Fitting a nanobody to a sigma factor domain

A phenylalanine flanked by aliphatic side chains marks a helix of our target, an RNA polymerase sigma factor 70 region 4 type 2 domain-containing protein from Bacillota. Nothing here is measured: structures and binding effects alike are computed.

Target: MIKMNEKKLNMFAKQEEYAALRNFIKIVESSGEGGMAASVKRAIDRELTRRQRQMVYMYYLEQMRMQDIADELGLSISSVSRTIKRGRRRLKSCLRYGGKALMDAMED

Starting nanobody: EVQLVESGGGLVQPGRSLTLSCAASGFTFSTSAMGWYRQAPGKQRELVAAIFRSTTIYADSVKGRFTISRDNAKNSIYLQMNSLRPEDTALYYCAAFIFSEFTVYWGQGTQVTVSS

In silico complex, binder last:
């Protein structure tokens, strides 16, 4: 019971850390001028508020859970969830070709 | 301002070991992804190893020989390179990615030369 709970939680944390590392590698390897990472950054800077930007990075790239984001920023989970969903919607409407790695991470 | 300073490179014989260090400053070290890339003359820069929190990824060519590690107290990452081969000869770069900024930073690089 307790050991299974701890082992399961540790496995999920490892998967999230791997996903974040893969995001790092993809971004590094695509960060040249005109690359996917540059396109995603421009769209985010142009279309999202500072708060939306911050939470989108924390949730999709760093792979933080919404509760952890809420705790770190001093907000309710509902506020975090709402802000992330608004940011995602704006990015999906703006990113037709760039941001594939980030958009893949945004799938529900 | 973000700074990444690599050290520990040098000329070594095949089969020997070398440890690279990368000292970081100017950002929250514990919440960044970091890694080592290398570039040999005439080739593209390639991943060697990456670390985020306790999780690591290695290039296939270095698995079992190289170990990346992190020391949050010293704001540093390390690359322990064992059983070095001539094909490991390259300029080795430290890289950091700050998730909240969507920004990659690079060090200046440290040369590793493996030759008889």
């Amino acid at each position: 019971m307790i050991k299974m709970n701890e082992k399961k939680l540790n496995m999920f944390a490892k998967q999230e850390e791997y996903a974040a590392l893969r995001n790092f590698i993809k971004i590094v390897e695509s960060s040249g001028e005109g690359g996917m990472a540059a396109s995603v950054k421009r769209a985010i800077d142009r279309e999202l508020t500072r708060r939306q930007r911050q939470m989108v990075y924390m949730y999709y790239l760093e792979q933080m859970r919404m509760q952890d984001i809420a705790d770190e920023l001093g907000l309710s989970i509902s506020s975090v969830s709402r802000t992330i969903k608004r940011g995602r919607r704006r990015l999906k409407s703006c990113l037709r070709y760039g941001g594939k790695a980030l958009m893949d991470a945004m799938e529900d | 301002e973000v700074q990444l300073v690599e050290s520990g490179g040098g000329l070594v014989q095949p089969g020997r070991s070398l440890t690279l260090s990368c000292a970081a400053s100017g950002f929250t070290f514990s919440t960044s992804a970091m890694g080592w890339y290398r570039q040999a003359p005439g080739k593209q820069r390639e991943l060697v190893a990456a670390i985020f929190r306790s999780t690591t990824i290695y290039a296939d060519s270095v698995k079992g020989r190289f170990t990346i590690s992190r020391d949050n107290a010293k704001n540093s990452i390390y690359l322990q390179m064992n059983s070095l081969r001539p094909e490991d000869t390259a300029l080795y770069y430290c890289a950091a990615f700050i998730f909240s900024e969507f920004t990659v930073y690079w060090g200046q690089g440290t040369q590793v030369t493996v030759s008889s």

That phenylalanine is target Phe24. Numbering runs sequentially along each chain. Mutations are always in the binder, and each trial is compared with the reference, the best design so far.

In CDR3, binder Phe99 touches target Ala20, Leu61 and Glu62, while binder Phe102 touches a patch including Ile27, Val40 and Tyr57. What do p.Phe99Pro and p.Phe102Leu do together?

Result: Computed binding drops sharply, with no reliable placement of the binder. Proline may distort the loop, but the two effects cannot be separated.

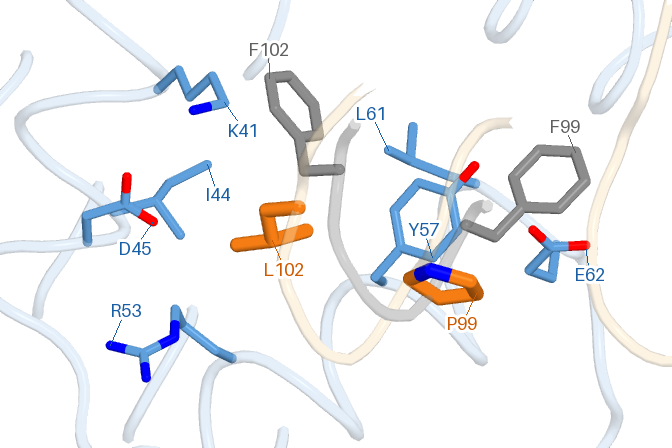
Mutations p.Phe99Pro and p.Phe102Leu near target Tyr57, Leu61 and Glu62, with old side chains gray, new ones orange and target residues blue. These views use one predicted model apiece and draw its polar contacts as dashes; the text goes by what most predictions agree on, which may be fewer bonds.

Binder Ser54, in CDR2, hydrogen-bonds to target Lys14 and Glu17. How does p.Ser54Asp fare?

Result: Predicted binding is about level, and serine stays. Aspartate makes backbone hydrogen bonds to both partners, which may make the side chain less important.

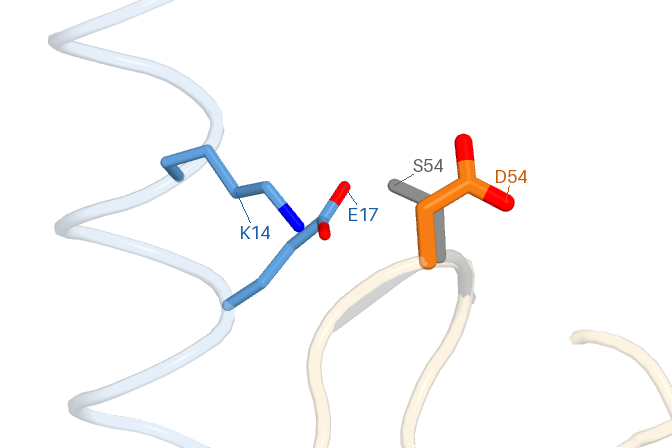
Mutation p.Ser54Asp beside target Lys14 and Glu17.

Binder Thr55, in CDR2, hydrogen-bonds to the same pair and rests against target Tyr18. What if p.Thr55Asn accompanies p.Phe102Ile, which removes the ring beside target Ile27 and Val40?

Result: The pair is predicted to destabilize the complex greatly, leaving no dependable pose. Both side chains change shape, and either could spoil the fit.

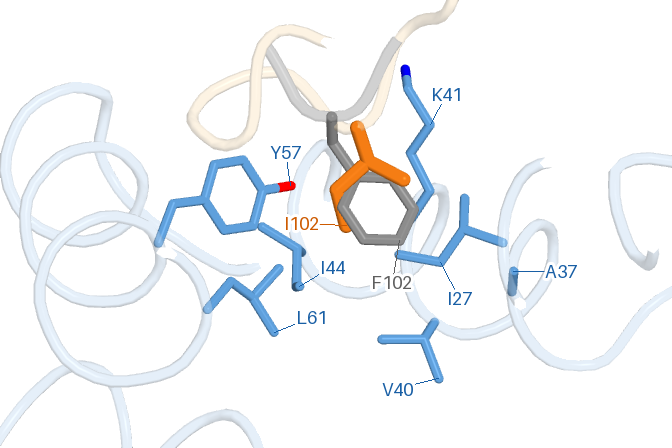
Mutation p.Phe102Ile near target Ile27, Val40 and Tyr57.

Binder Ile98, in CDR3, has no steady target contact, while Phe102 occupies that largely hydrophobic patch. What follows from p.Ile98Val with p.Phe102Leu?

Result: Computed binding goes up, and both mutations enter the reference. Binder Leu102 meets different target residues: Met36, Tyr60 and Leu91. Binder Phe99 leaves target Ala20 and Leu61 and reaches Lys92, and binder Phe97 gains target Val40, although Ser54 loses its bond to target Glu17. CDR3 seems to settle differently, with neither mutation earning sole credit.

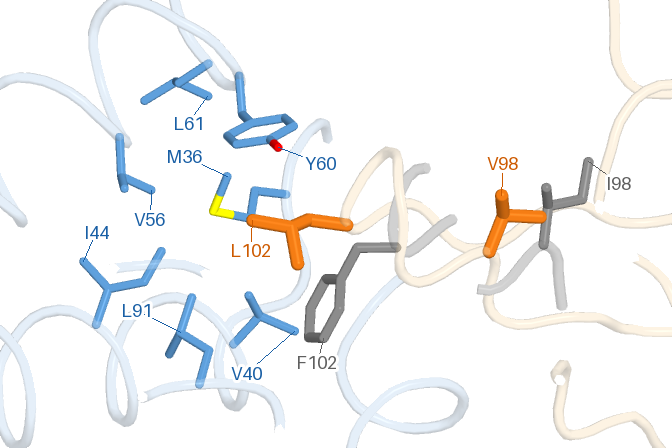
Mutations p.Ile98Val and p.Phe102Leu with target Met36, Tyr60 and Leu91.

Binder Phe99 now lies against target Leu91, Lys92 and Leu95, and its neighbor Ser100 grazes target Tyr60 and Arg88. What about p.Phe99Thr with p.Ser100Tyr?

Result: They are expected to hurt badly, and the binder's placement becomes uncertain. Threonine may cover too little hydrophobic surface, or tyrosine may crowd the loop.

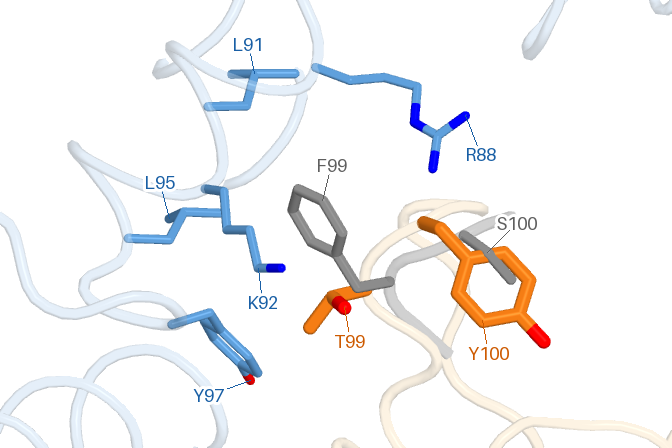
Mutations p.Phe99Thr and p.Ser100Tyr, overlaid on the reference pose, near target Arg88, Leu91 and Leu95.

Binder Phe29, in CDR1, makes no lasting contact with the target. What does p.Phe29Val do?

Result: It is predicted to improve binding and joins the reference. Valine makes no steady contact either, but binder Ser54 and Thr55 gain hydrogen bonds to target Glu17. The effect is probably indirect, perhaps through how CDR2 sits.

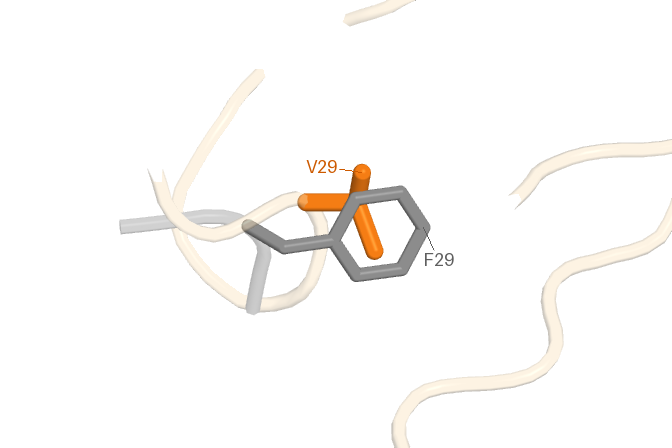
Mutation p.Phe29Val, with no target residue close enough to draw.

In CDR3, binder Glu101 brushes target Tyr60, and Leu102 contacts target Met36, Tyr60 and Leu91. How do p.Glu101Leu and p.Leu102Phe compare?

Result: Computed binding falls steeply. Leu101 still only brushes the target. Phe102 adds target Val40 and Met106, but binder Ala33 and Phe52 lose target Tyr97. The larger ring may shift the binder, though the lost charge could also matter.

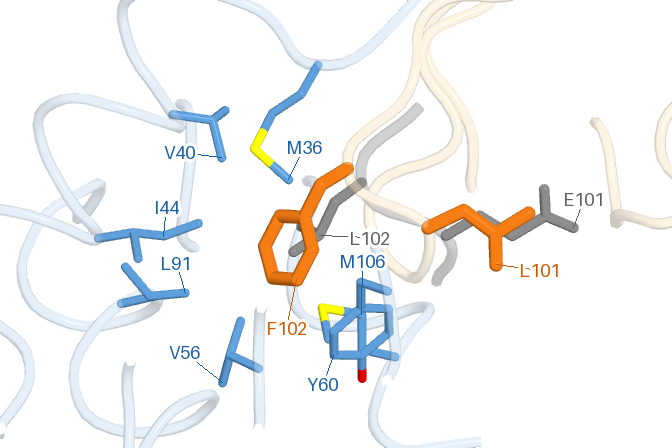
Mutations p.Glu101Leu and p.Leu102Phe near target Met36, Tyr60 and Leu91.

In CDR2, binder Phe52 covers target Glu17, Ala20, Leu21 and Tyr97, and binder Ile57 meets target Tyr18, Leu21 and Ile25. What comes of p.Phe52Met with p.Ile57Phe?

Result: This is predicted to impair binding severely. Of those partners, methionine keeps only Ala20 and Leu21, and phenylalanine only Ile25. Shape appears to matter as well as hydrophobicity.

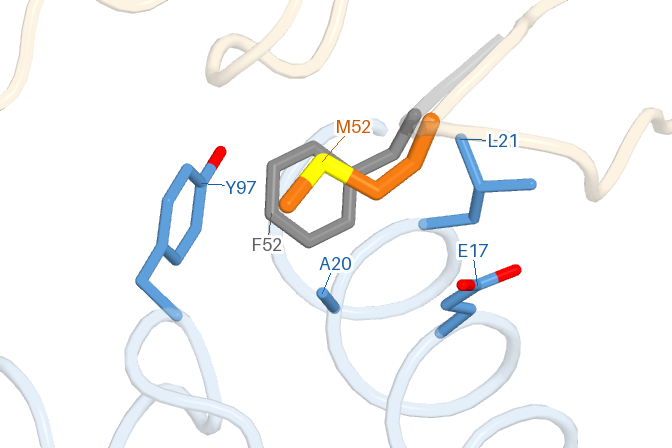
Mutation p.Phe52Met near target Glu17, Ala20, Leu21 and Tyr97.

Binder Thr103, in CDR3, leans on Gly35 in a target loop. Does p.Thr103Asp help or hurt?

Result: It is expected to hurt greatly, and no trustworthy pose emerges. A charge so near the target backbone may be costly to strip of water.

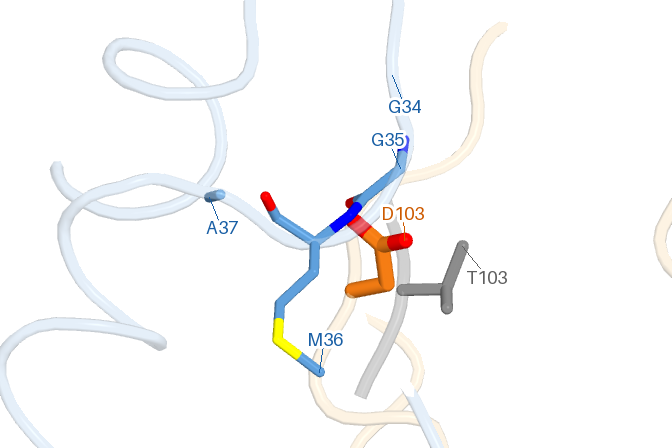
Mutation p.Thr103Asp, overlaid on the reference pose, beside target Gly34 through Ala37.

Binder Phe97, in CDR3, nestles among target Phe24, Ile27, Val40, Leu95 and Tyr97, sharing that tyrosine with binder Phe52. What happens with p.Phe52His and p.Phe97Met?

Result: Computed binding goes far down, without a credible pose. A more polar ring and a flexible chain may both fit this hydrophobic surface poorly.

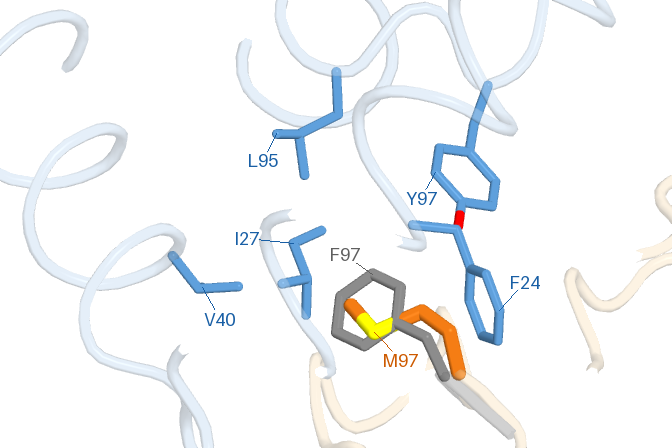
Mutation p.Phe97Met, overlaid on the reference pose, near target Phe24, Ile27 and Tyr97.

What does p.Phe97Ala do alone, in that same cluster around target Phe24?

Result: It is predicted to destabilize the complex strongly, and the binder has no clear placement. A methyl group probably cannot fill the space the ring leaves.

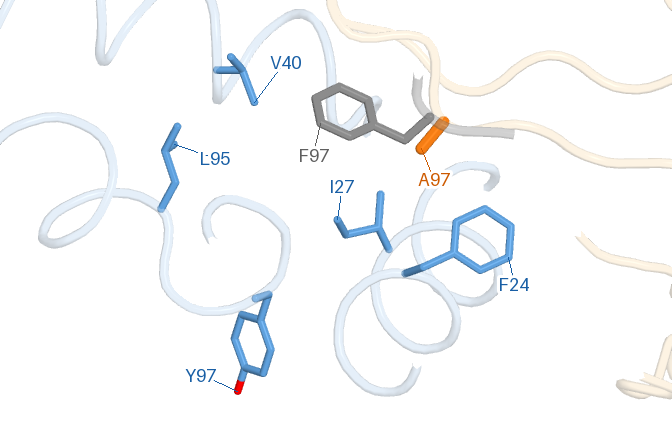
Mutation p.Phe97Ala near target Phe24, Val40 and Leu95.

Binder Arg53, in CDR2, rests against target Glu17. How does p.Arg53Met fare?

Result: Computed binding goes down. Methionine keeps the contact, so the loss may reflect the missing positive charge near the glutamate.

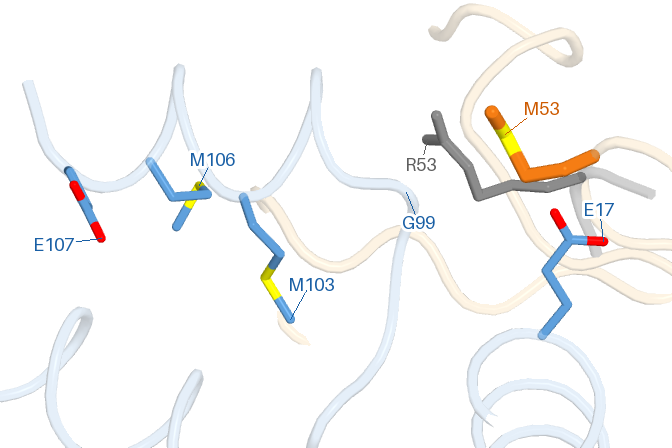
Mutation p.Arg53Met with target Glu17, Met103 and Glu107.

Binder Thr55 hydrogen-bonds to target Glu17, while Leu102 sits among target Met36, Tyr60 and Leu91. What of p.Thr55Ser with p.Leu102Asn?

Result: Together they are predicted to impair binding greatly. The binder adopts another pose, with Ser55 bonding to target Glu16 and Asn102 to target Lys14. Polar asparagine may not suit leucine's patch, and threonine's methyl may also be missed.

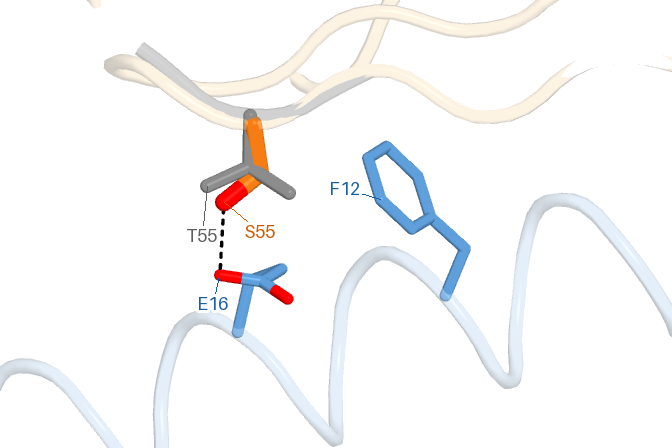
Mutation p.Thr55Ser near target Phe12 and Glu16, with the reference overlaid on the variant's pose.

Binder Met34, in CDR1, only skims target Phe24. What does p.Met34Ile change?

Result: Computed binding is essentially unchanged, and methionine stays. Isoleucine skims the same ring, suggesting that either residue serves at this marginal contact.

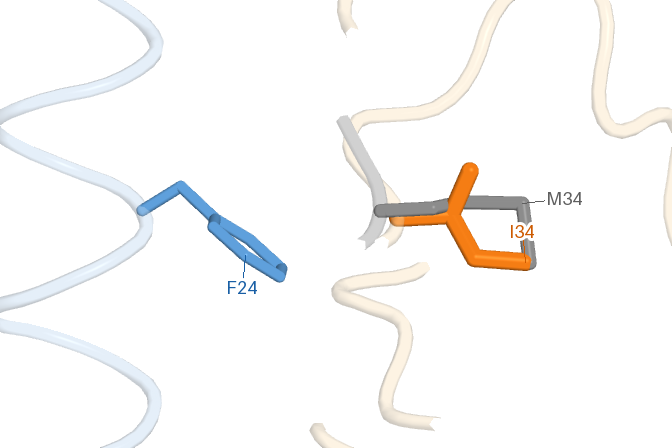
Mutation p.Met34Ile beside target Phe24.

Besides bonding to target Glu17, binder Thr55 fits against target Tyr18 and Leu21. What happens with p.Thr55Trp?

Result: The mutation is expected to hurt severely. Tryptophan hydrogen-bonds to target Lys14 and Glu17 but loses Leu21, and binder Ser54 loses its backbone hydrogen bonds. The bulky ring may displace the loop.

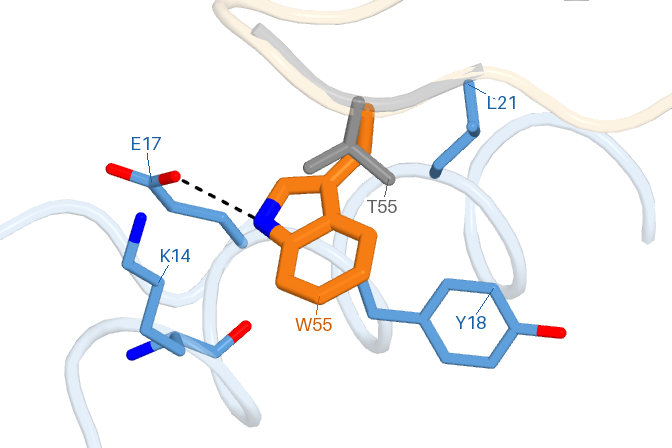
Mutation p.Thr55Trp near target Lys14, Glu17 and Tyr18, with the reference overlaid on the variant's pose.

In CDR3, binder Ala95 touches target Val28, and Phe99 spans target Arg88, Leu91, Lys92 and Leu95. How do p.Ala95Ile and p.Phe99Gln fare?

Result: Computed binding drops a long way. Isoleucine adds target Phe24, but glutamine holds no steady contact, and binder Ala33, Phe52 and Phe97 all lose target Tyr97. Either the missing ring or crowding by isoleucine could be responsible.

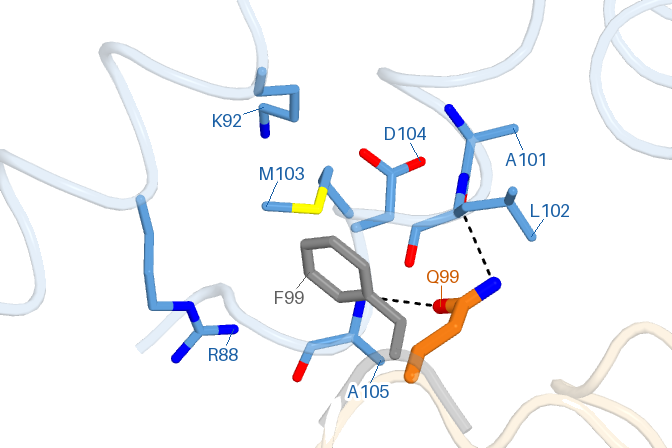
Mutation p.Phe99Gln with target Arg88 and Lys92.

The best design overall carries p.Phe29Val, p.Ile98Val and p.Phe102Leu. Its predicted binding is far better than the start's, and its modelled interface is moderately confident.

Final nanobody: EVQLVESGGGLVQPGRSLTLSCAASGFTVSTSAMGWYRQAPGKQRELVAAIFRSTTIYADSVKGRFTISRDNAKNSIYLQMNSLRPEDTALYYCAAFVFSELTVYWGQGTQVTVSS

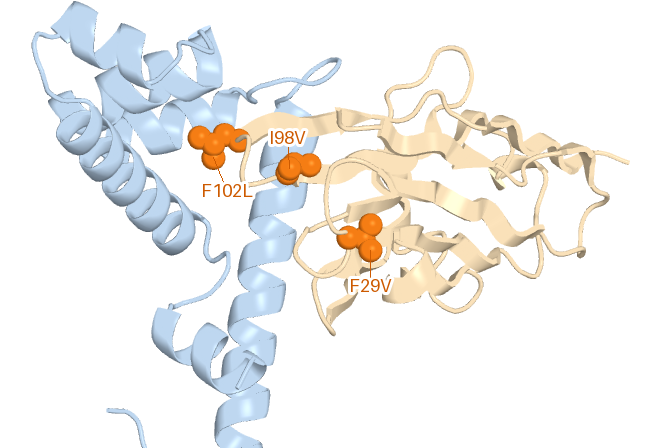
The final complex, with target pale blue, binder pale orange and side chains that differ from the start as orange spheres.

What does this target want? The predictions favor a hydrophobic center, with binder Phe97 against target Phe24. They also favor binder Phe52 and Ile57 along target Leu21, and binder Phe99 and Leu102 around target Leu91, although that evidence comes from paired mutations. Near target Glu17, they favor a compact hydrogen-bonding threonine at binder position 55 and a positive charge at 53. Away from the interface, valine is preferred to phenylalanine at binder position 29. The changes to avoid, by these predictions, are stripping the binder's contacting aromatic rings, adding bulk at 55 and placing aspartate at 103.